Minibinder design against bacterial acyl carrier protein

The target was a bacterial acyl carrier protein: MDVLETVKEIIAEELMLDEDEVTAEATFDDLGADSLDIVEIVMAFEDEFDVEIPDEDAEEIQTVQDAVDYINDLL

The starting minibinder was: SLEGLERAHFREEQRLVREVHHLTEAGRPEEADAAIDRLVAHRKKHEPESLRDKSYRYYRRVLSPADVEKIARRLNQ

The two are predicted to dock like this:
Amino acid sequence: MDVLETVKEIIAEELMLDEDEVTAEATFDDLGADSLDIVEIVMAFEDEFDVEIPDEDAEEIQTVQDAVDYINDLL
Amino acid sequence: SLEGLERAHFREEQRLVREVHHLTEAGRPEEADAAIDRLVAHRKKHEPESLRDKSYRYYRRVLSPADVEKIARRLNQ
Repeated sequence: MDVLETVKEIIAEELMLDEDEVTAEATFDDLGADSLDIVEIVMAFEDEFDVEIPDEDAEEIQTVQDAVDYINDLL
Repeated sequence: SLEGLERAHFREEQRLVREVHHLTEAGRPEEADAAIDRLVAHRKKHEPESLRDKSYRYYRRVLSPADVEKIARRLNQ
């Protein structure tokens, strides 16, 4: 499983973006996500990777790469 | 397809939950309460019980505890 590619696909689908628009360095704010979008994206990660992401950990995820790093540490 | 229909029902659930959130945050509790009834009706009609745990994780992260309790109570009626 390529975690970066999967994370980018999830974010692009949730925000209705092309995958090319989702760069590893982008913040969720850069991509136009509001606070509810972020909750929904994190839950999509939990479902896809079969993990649980506590709220306090989700608060530290600011960039696409942060999400990838977090998920890789759990897998 | 069946998967496409389930996704559409979940997206409608998300829209209704966002409405409850925004109405509560705007200090419009009677309208938020009516939106809860619409969410409950939608869930009883379209969502399988097997997705209940996922829905409650979402509600707890987005909605006030009071609104979550109202949803839970009305779903069990």

All structures and binding effects described here were computed, and none was measured.

In round 1, the binder's Glu13His/Arg43Ser/Lys54Trp/Tyr58Phe mutant was predicted to bind far more avidly than the starting design, and it became the baseline. On helix 3, Lys54 had formed a salt bridge with target Asp47, whereas Trp54 lay against target Met43. Phe58 lost the tyrosine's hydrogen bond to target Glu40, which binder Gln14 took up, but still touched target Glu40 and Met43 and also reached Val39. Binder positions 13 and 43 made no lasting contact. Better cover of a hydrophobic patch probably helped, though no single mutation could be credited.

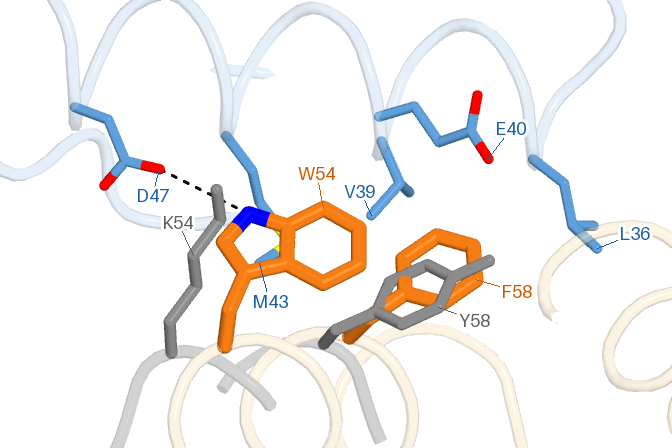
Tyr58Phe and Lys54Trp, with old side chains gray and new ones orange, beside target Val39, Glu40, Met43 and Asp47 in blue. The close-ups each come from a single predicted structure, whose polar contacts are dashed; the text follows the consensus of the predictions, so the two can differ.

For the Arg11His/Gln14His/His21Tyr variant of round 2, the modelled interface bound far worse, and the baseline stayed. Arg11 had grazed target Glu13, Glu14 and Met16, while His11 grazed only Glu13. His14 kept the hydrogen bond to target Glu40, and Tyr21 still rested on target Leu36. These small shifts did not explain the loss, although removing a positive charge near acidic residues may have contributed.

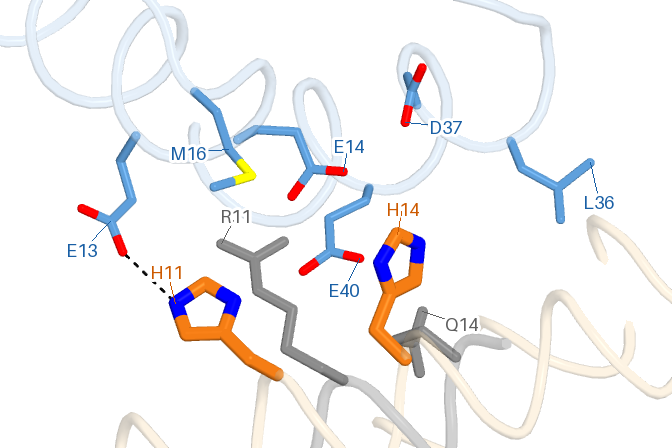
Gln14His and Arg11His near target Glu13, Glu14, Met16 and Glu40.

Judged against the baseline, the His21Arg/Arg57Lys/Arg61Asn variant of round 3 had a far looser predicted hold and was dropped. It could not be placed reliably on the target. His21 had touched target Leu36, and Arg57 had paired with target Glu46 and Asp47. Arg61 had bridged target Glu46 and Asp55 while hydrogen bonding to the backbone of Ile53, a network that a short, neutral asparagine seemed unlikely to maintain.

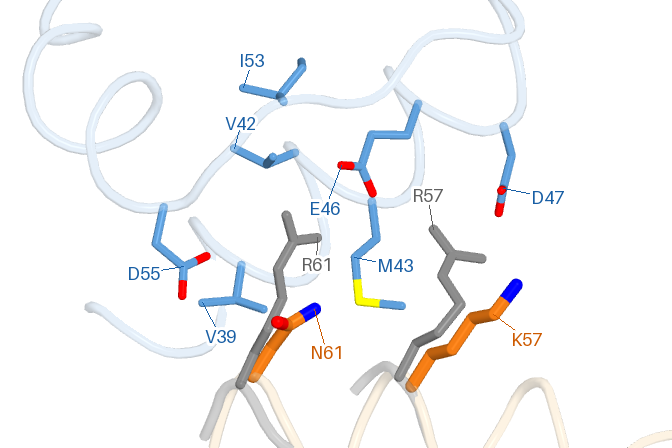
Arg61Asn and Arg57Lys, overlaid on the baseline pose, with target Glu46, Asp47, Ile53 and Asp55.

In round 4, the computed outcome of Arg11Glu/Gln14Val/Arg61Lys/Val62Phe was a large loss of binding, so the baseline stood. No dependable binding mode emerged. Glu11 may have repelled target Glu13 and Glu14, and valine could not supply Gln14's hydrogen bond to target Glu40. Lys61 offered fewer hydrogen bond donors than arginine, and phenylalanine may have crowded the spot where Val62 had met target Leu36 and Val39.

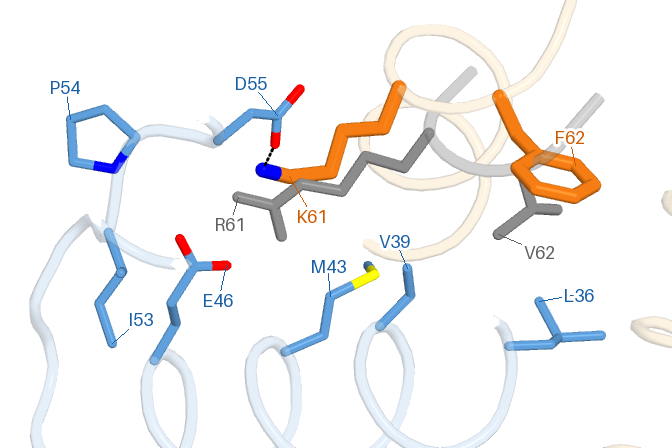
Arg61Lys and Val62Phe with target Leu36, Val39, Glu46 and Asp55.

In round 5's Ala8Arg/His21Tyr/Trp54Tyr variant, predicted recognition of the target was poorer, and the mutations were not kept. Position 8 made no stable contact either way. Tyr21 lay on target Leu36 and Tyr54 on target Met43, like the residues they replaced, so the contacts gave no clear cause. The smaller ring at 54 may have covered the methionine less fully.

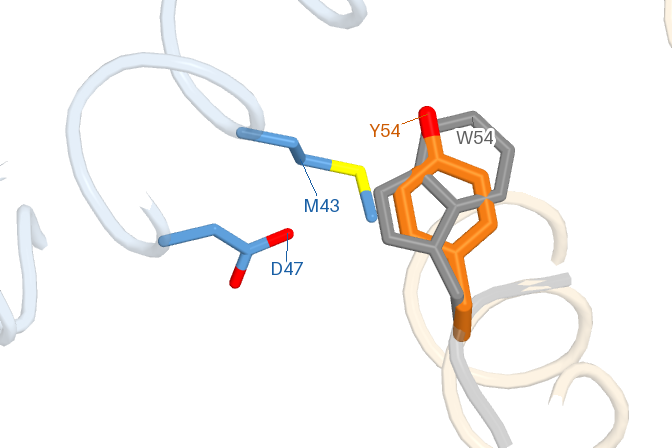
Trp54Tyr beside target Met43 and Asp47.

The Gln14Ile/Arg57Asn/Phe58His mutant of round 6 was expected to bind far less avidly than the baseline and was set aside. Its position on the target was uncertain. Isoleucine could not reproduce Gln14's hydrogen bond to target Glu40, nor asparagine the salt bridges from Arg57 to target Glu46 and Asp47. The more polar His58 was probably also a poorer match for target Val39 and Met43.

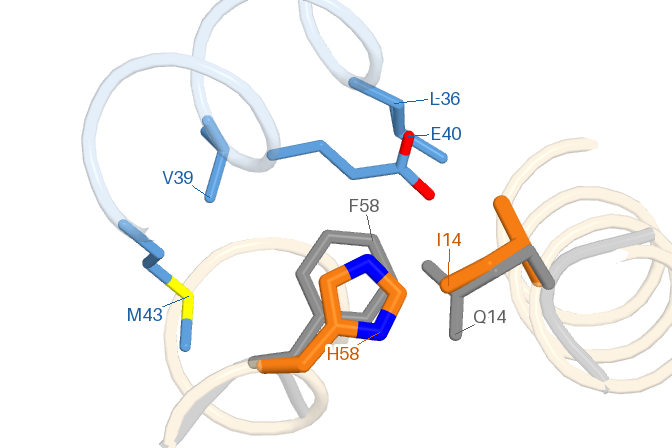
Phe58His and Gln14Ile, overlaid on the baseline pose, with target Leu36, Val39, Glu40 and Met43.

For the Ala8Glu/Val17Ala/His46Tyr variant of round 7, the interface was predicted to bind better, making it the new baseline. Positions 8 and 17 on helix 1 and 46 on helix 2 had no persistent contact with the target before or after. The contacts therefore left the gain unexplained, though an effect on the binder's own fold was possible.

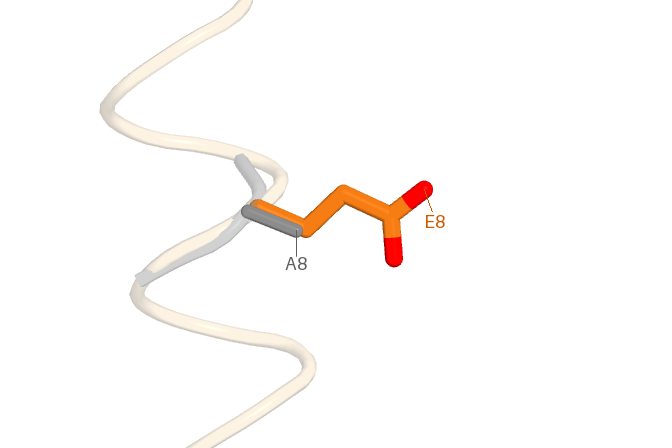
Ala8Glu, with no target residue near enough to be drawn.

Against that baseline, round 8's Arg11Gly/Arg18Lys/Arg61Leu variant had a far looser computed hold and was discarded. No trustworthy complex was obtained. Arg18 had formed salt bridges with target Asp34, Asp37 and Glu40, a cluster that lysine might span less well. Leucine could not replace Arg61's bonds to target Glu46, Asp55 and Ile53. Arg11 had only brushed target Met16, but glycine there may have destabilized helix 1.

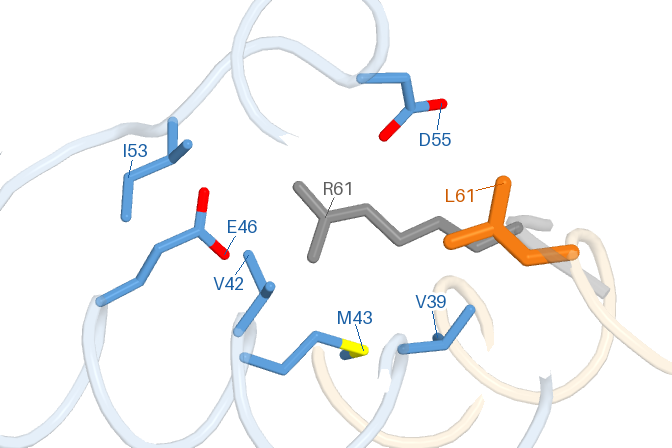
Arg61Leu among target Val39, Met43, Glu46, Ile53 and Asp55.

In round 9, the predicted outcome of Arg11Ala/Gln14Leu/Arg18Lys/Arg61Pro for target engagement was a large loss, leaving the baseline unchanged. The variant found no convincing placement. Ala11 removed a positive charge, Leu14 could not hydrogen bond to target Glu40, and Lys18 altered the partner of target Asp34 and Asp37. Proline lacked Arg61's charge for target Glu46 and Asp55 and probably distorted helix 3 as well.

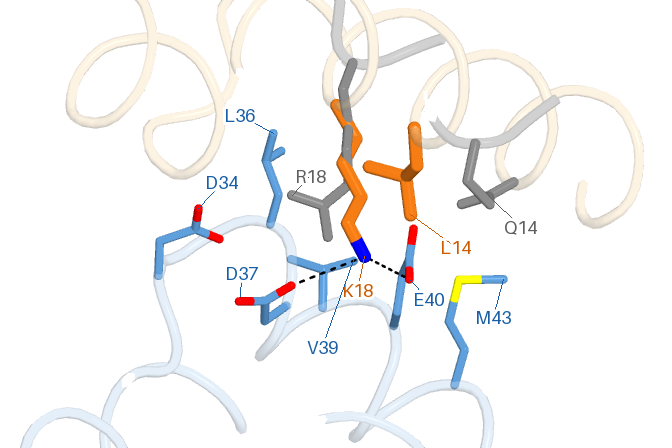
Arg18Lys and Gln14Leu with target Asp34, Leu36, Asp37 and Glu40.

In the Thr24Val/Glu47Ala/Lys70Arg variant of round 10, modelled recognition was better, and it became the baseline. None of these sites, on helix 1, a loop and helix 4 respectively, held steady contact with the target before or after. Elsewhere, binder Arg7 settled against target Glu13, Arg11 gained a hydrogen bond to that residue's backbone, and Gln14 gained one to target Glu14. Binder Trp54 lost a hydrogen bond it had been making to target Asp47, and Arg61 came off target Met43. The benefit appeared indirect, perhaps through better seating of helix 1.

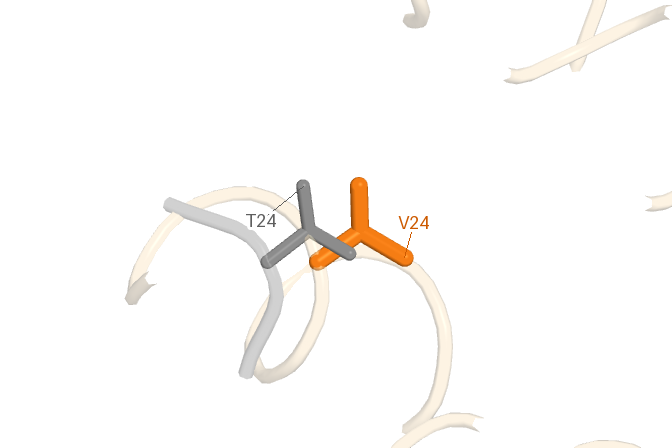
Thr24Val, with the earlier binder overlaid on the variant's pose and no target residue close enough to draw.

Round 11's Arg7Asn/Gln14Lys/Arg18Asn/Arg61Lys mutant was predicted to bind far less avidly and was not adopted. Asn7 lost the salt bridge to target Glu13, and Asn18 made only a hydrogen bond to target Glu40 where arginine had engaged the whole acidic cluster. Lys61 still paired with target Asp55 but let go of Glu46 and the Ile53 backbone. A new salt bridge from Lys14 to target Glu14 evidently did not compensate. Charge alone seemed unable to reproduce the contacts of Arg61's broad guanidinium group.

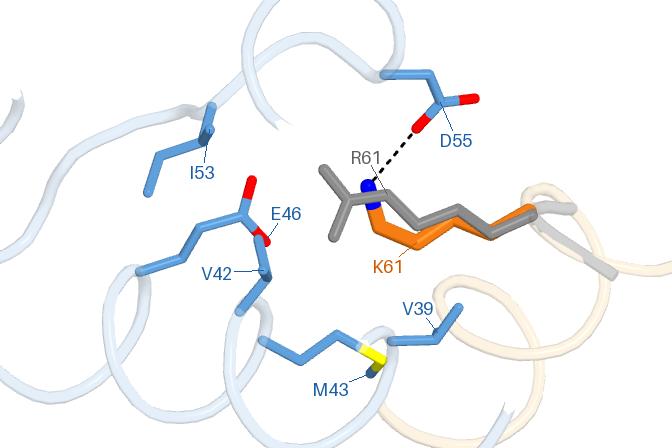
Arg61Lys with target Val39, Met43, Glu46, Ile53 and Asp55.

For the Leu2Glu/His9Asn/Ala47Asn/Trp54Tyr variant of round 12, the computed interface bound far worse, and the baseline was retained. Trp54 had covered target Glu40 and Met43, whereas Tyr54 reached only Met43. Glu2 lost leucine's faint touch on target Asp47, possibly through charge repulsion, and binder Arg7 no longer lay against target Glu13. Binder positions 9 and 47 had no regular contact. Together with round 5, this suggested a preference for tryptophan at 54 without isolating it.

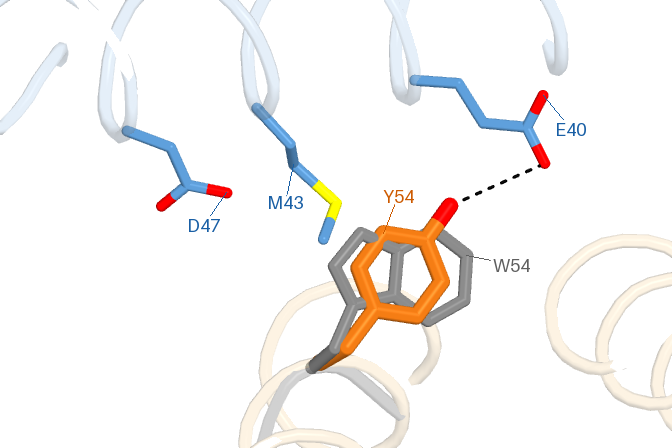
Trp54Tyr beside target Glu40, Met43 and Asp47.

Compared with the baseline, the Ser43Arg/Trp54Lys/Phe58Tyr variant of round 13 was expected to hold the target far more loosely and was dropped. It restored starting residues and had no well-defined bound position. Trp54 and Phe58 had together covered target Leu36, Val39, Glu40 and Met43. Since binder His13 remained and Ser43 made no steady contact, the aromatic pair looked the likeliest source of the gain in round 1.

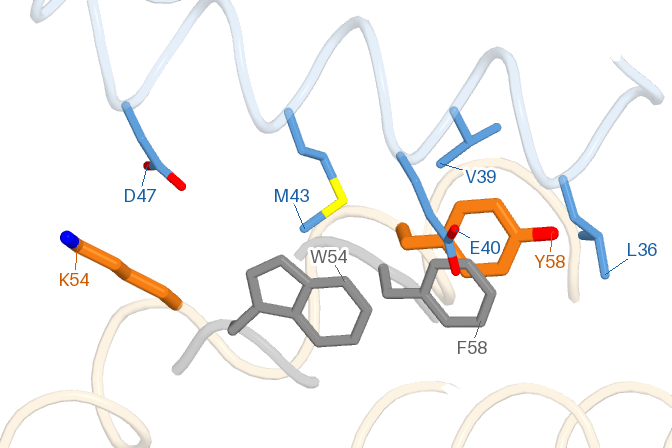
Phe58Tyr and Trp54Lys, overlaid on the baseline pose, with target Leu36, Val39, Glu40, Met43 and Asp47.

In round 14, the modelled outcome of Arg7Met/Gln14Leu/Arg57Tyr was a large loss of binding, and the baseline stayed. The complex was too uncertain to assign contacts. Arg7 had paired with target Glu13, Gln14 had hydrogen bonded to target Glu14, and Arg57 had bonded to target Glu46, Asp47 and the Met43 backbone. Uncharged, more hydrophobic replacements probably suited these acidic sites poorly.

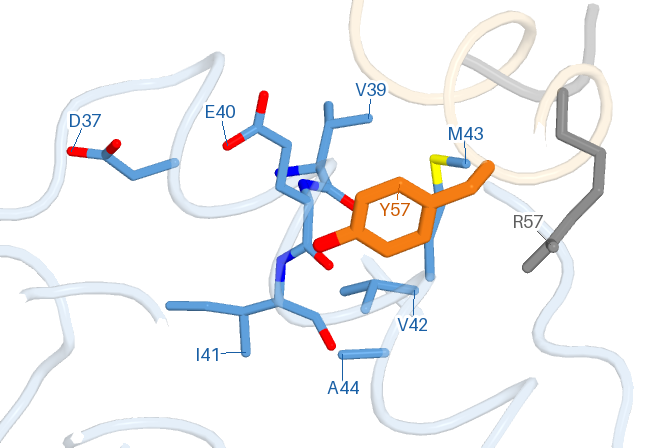
Arg57Tyr, overlaid on the baseline pose, with target Val39, Glu40 and Met43.

In round 15's Arg11Lys/Arg18Lys/Trp54Met/Arg61Trp variant, predicted recognition was far poorer, and nothing was carried forward. Its placement was unresolved. The lysines kept their charge but perhaps not the reach of Arg11 to target Glu13 or of Arg18 across target Asp34, Asp37 and Glu40. Met54 offered less surface to target Met43, and bulky Trp61 could not form salt bridges with target Glu46 and Asp55.

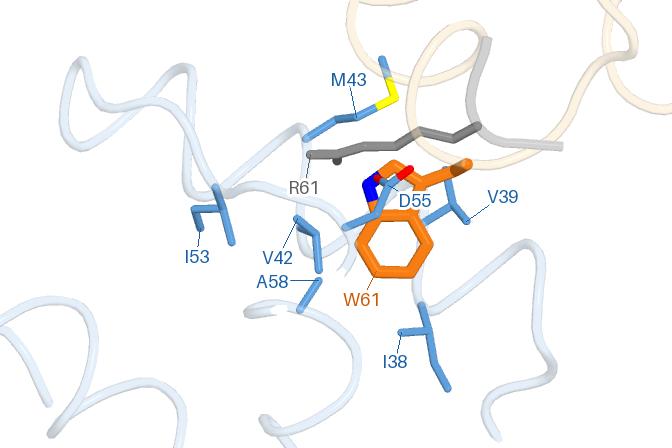
Arg61Trp, overlaid on the baseline pose, with target Val39, Val42, Met43, Ile53 and Asp55.

The Arg7Phe/Arg11Glu/Arg57Gln mutant of round 16 was computed to bind far less avidly than the baseline and was not kept. No reliable arrangement was found. Arg7 and Arg11 had both paired with target Glu13, and Arg57 with target Glu46 and Asp47. Removing those charges and adding a carboxylate probably weakened attraction to the acidic surface.

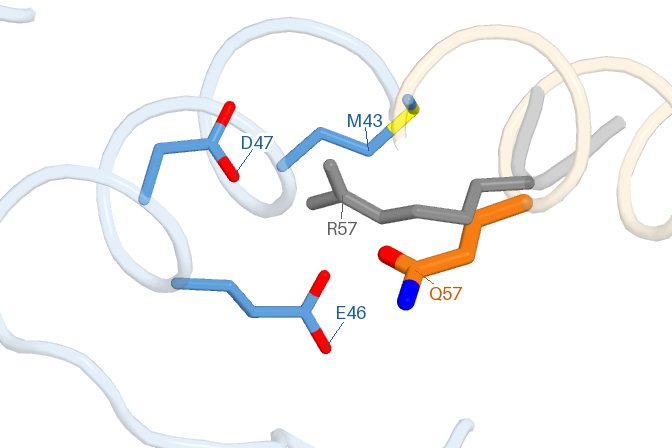
Arg57Gln, overlaid on the baseline pose, with target Met43, Glu46 and Asp47.

The best design, predicted to bind far better than the start, combined the mutations of rounds 1, 7 and 10: SLEGLEREHFREHQRLAREVHHLVEAGRPEEADAAIDRLVAHSKKYAPESLRDWSYRFYRRVLSPADVERIARRLNQ

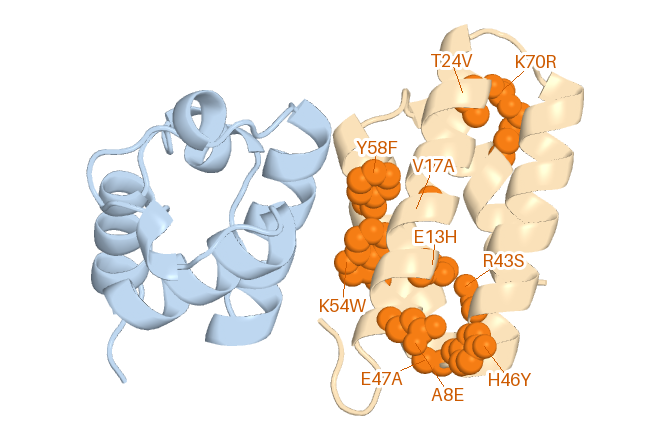
The final complex, with the target pale blue, the binder pale orange and side chains that differ from the start as orange spheres.

The predictions favored a hydrophobic center ringed by arginines. Binder Trp54, Phe58 and Val62, with His21 alongside, covered the target patch of Leu36, Val39 and Met43. Around it, binder Arg7 and Arg11 met target Glu13, Arg18 met target Asp34, Asp37 and Glu40, Arg57 met target Glu46 and Asp47, and Arg61 met target Glu46, Asp55 and the Ile53 backbone. Binder Gln14 supplied a polar partner for target Glu14.

The predictions disfavored variants that replaced these arginines, even with lysine, or put an acid at binder position 11, a hydrophobic residue at 14, a smaller side chain at 54 or a more polar ring at 58. Because mutations always came in groups, each of these preferences remained an inference.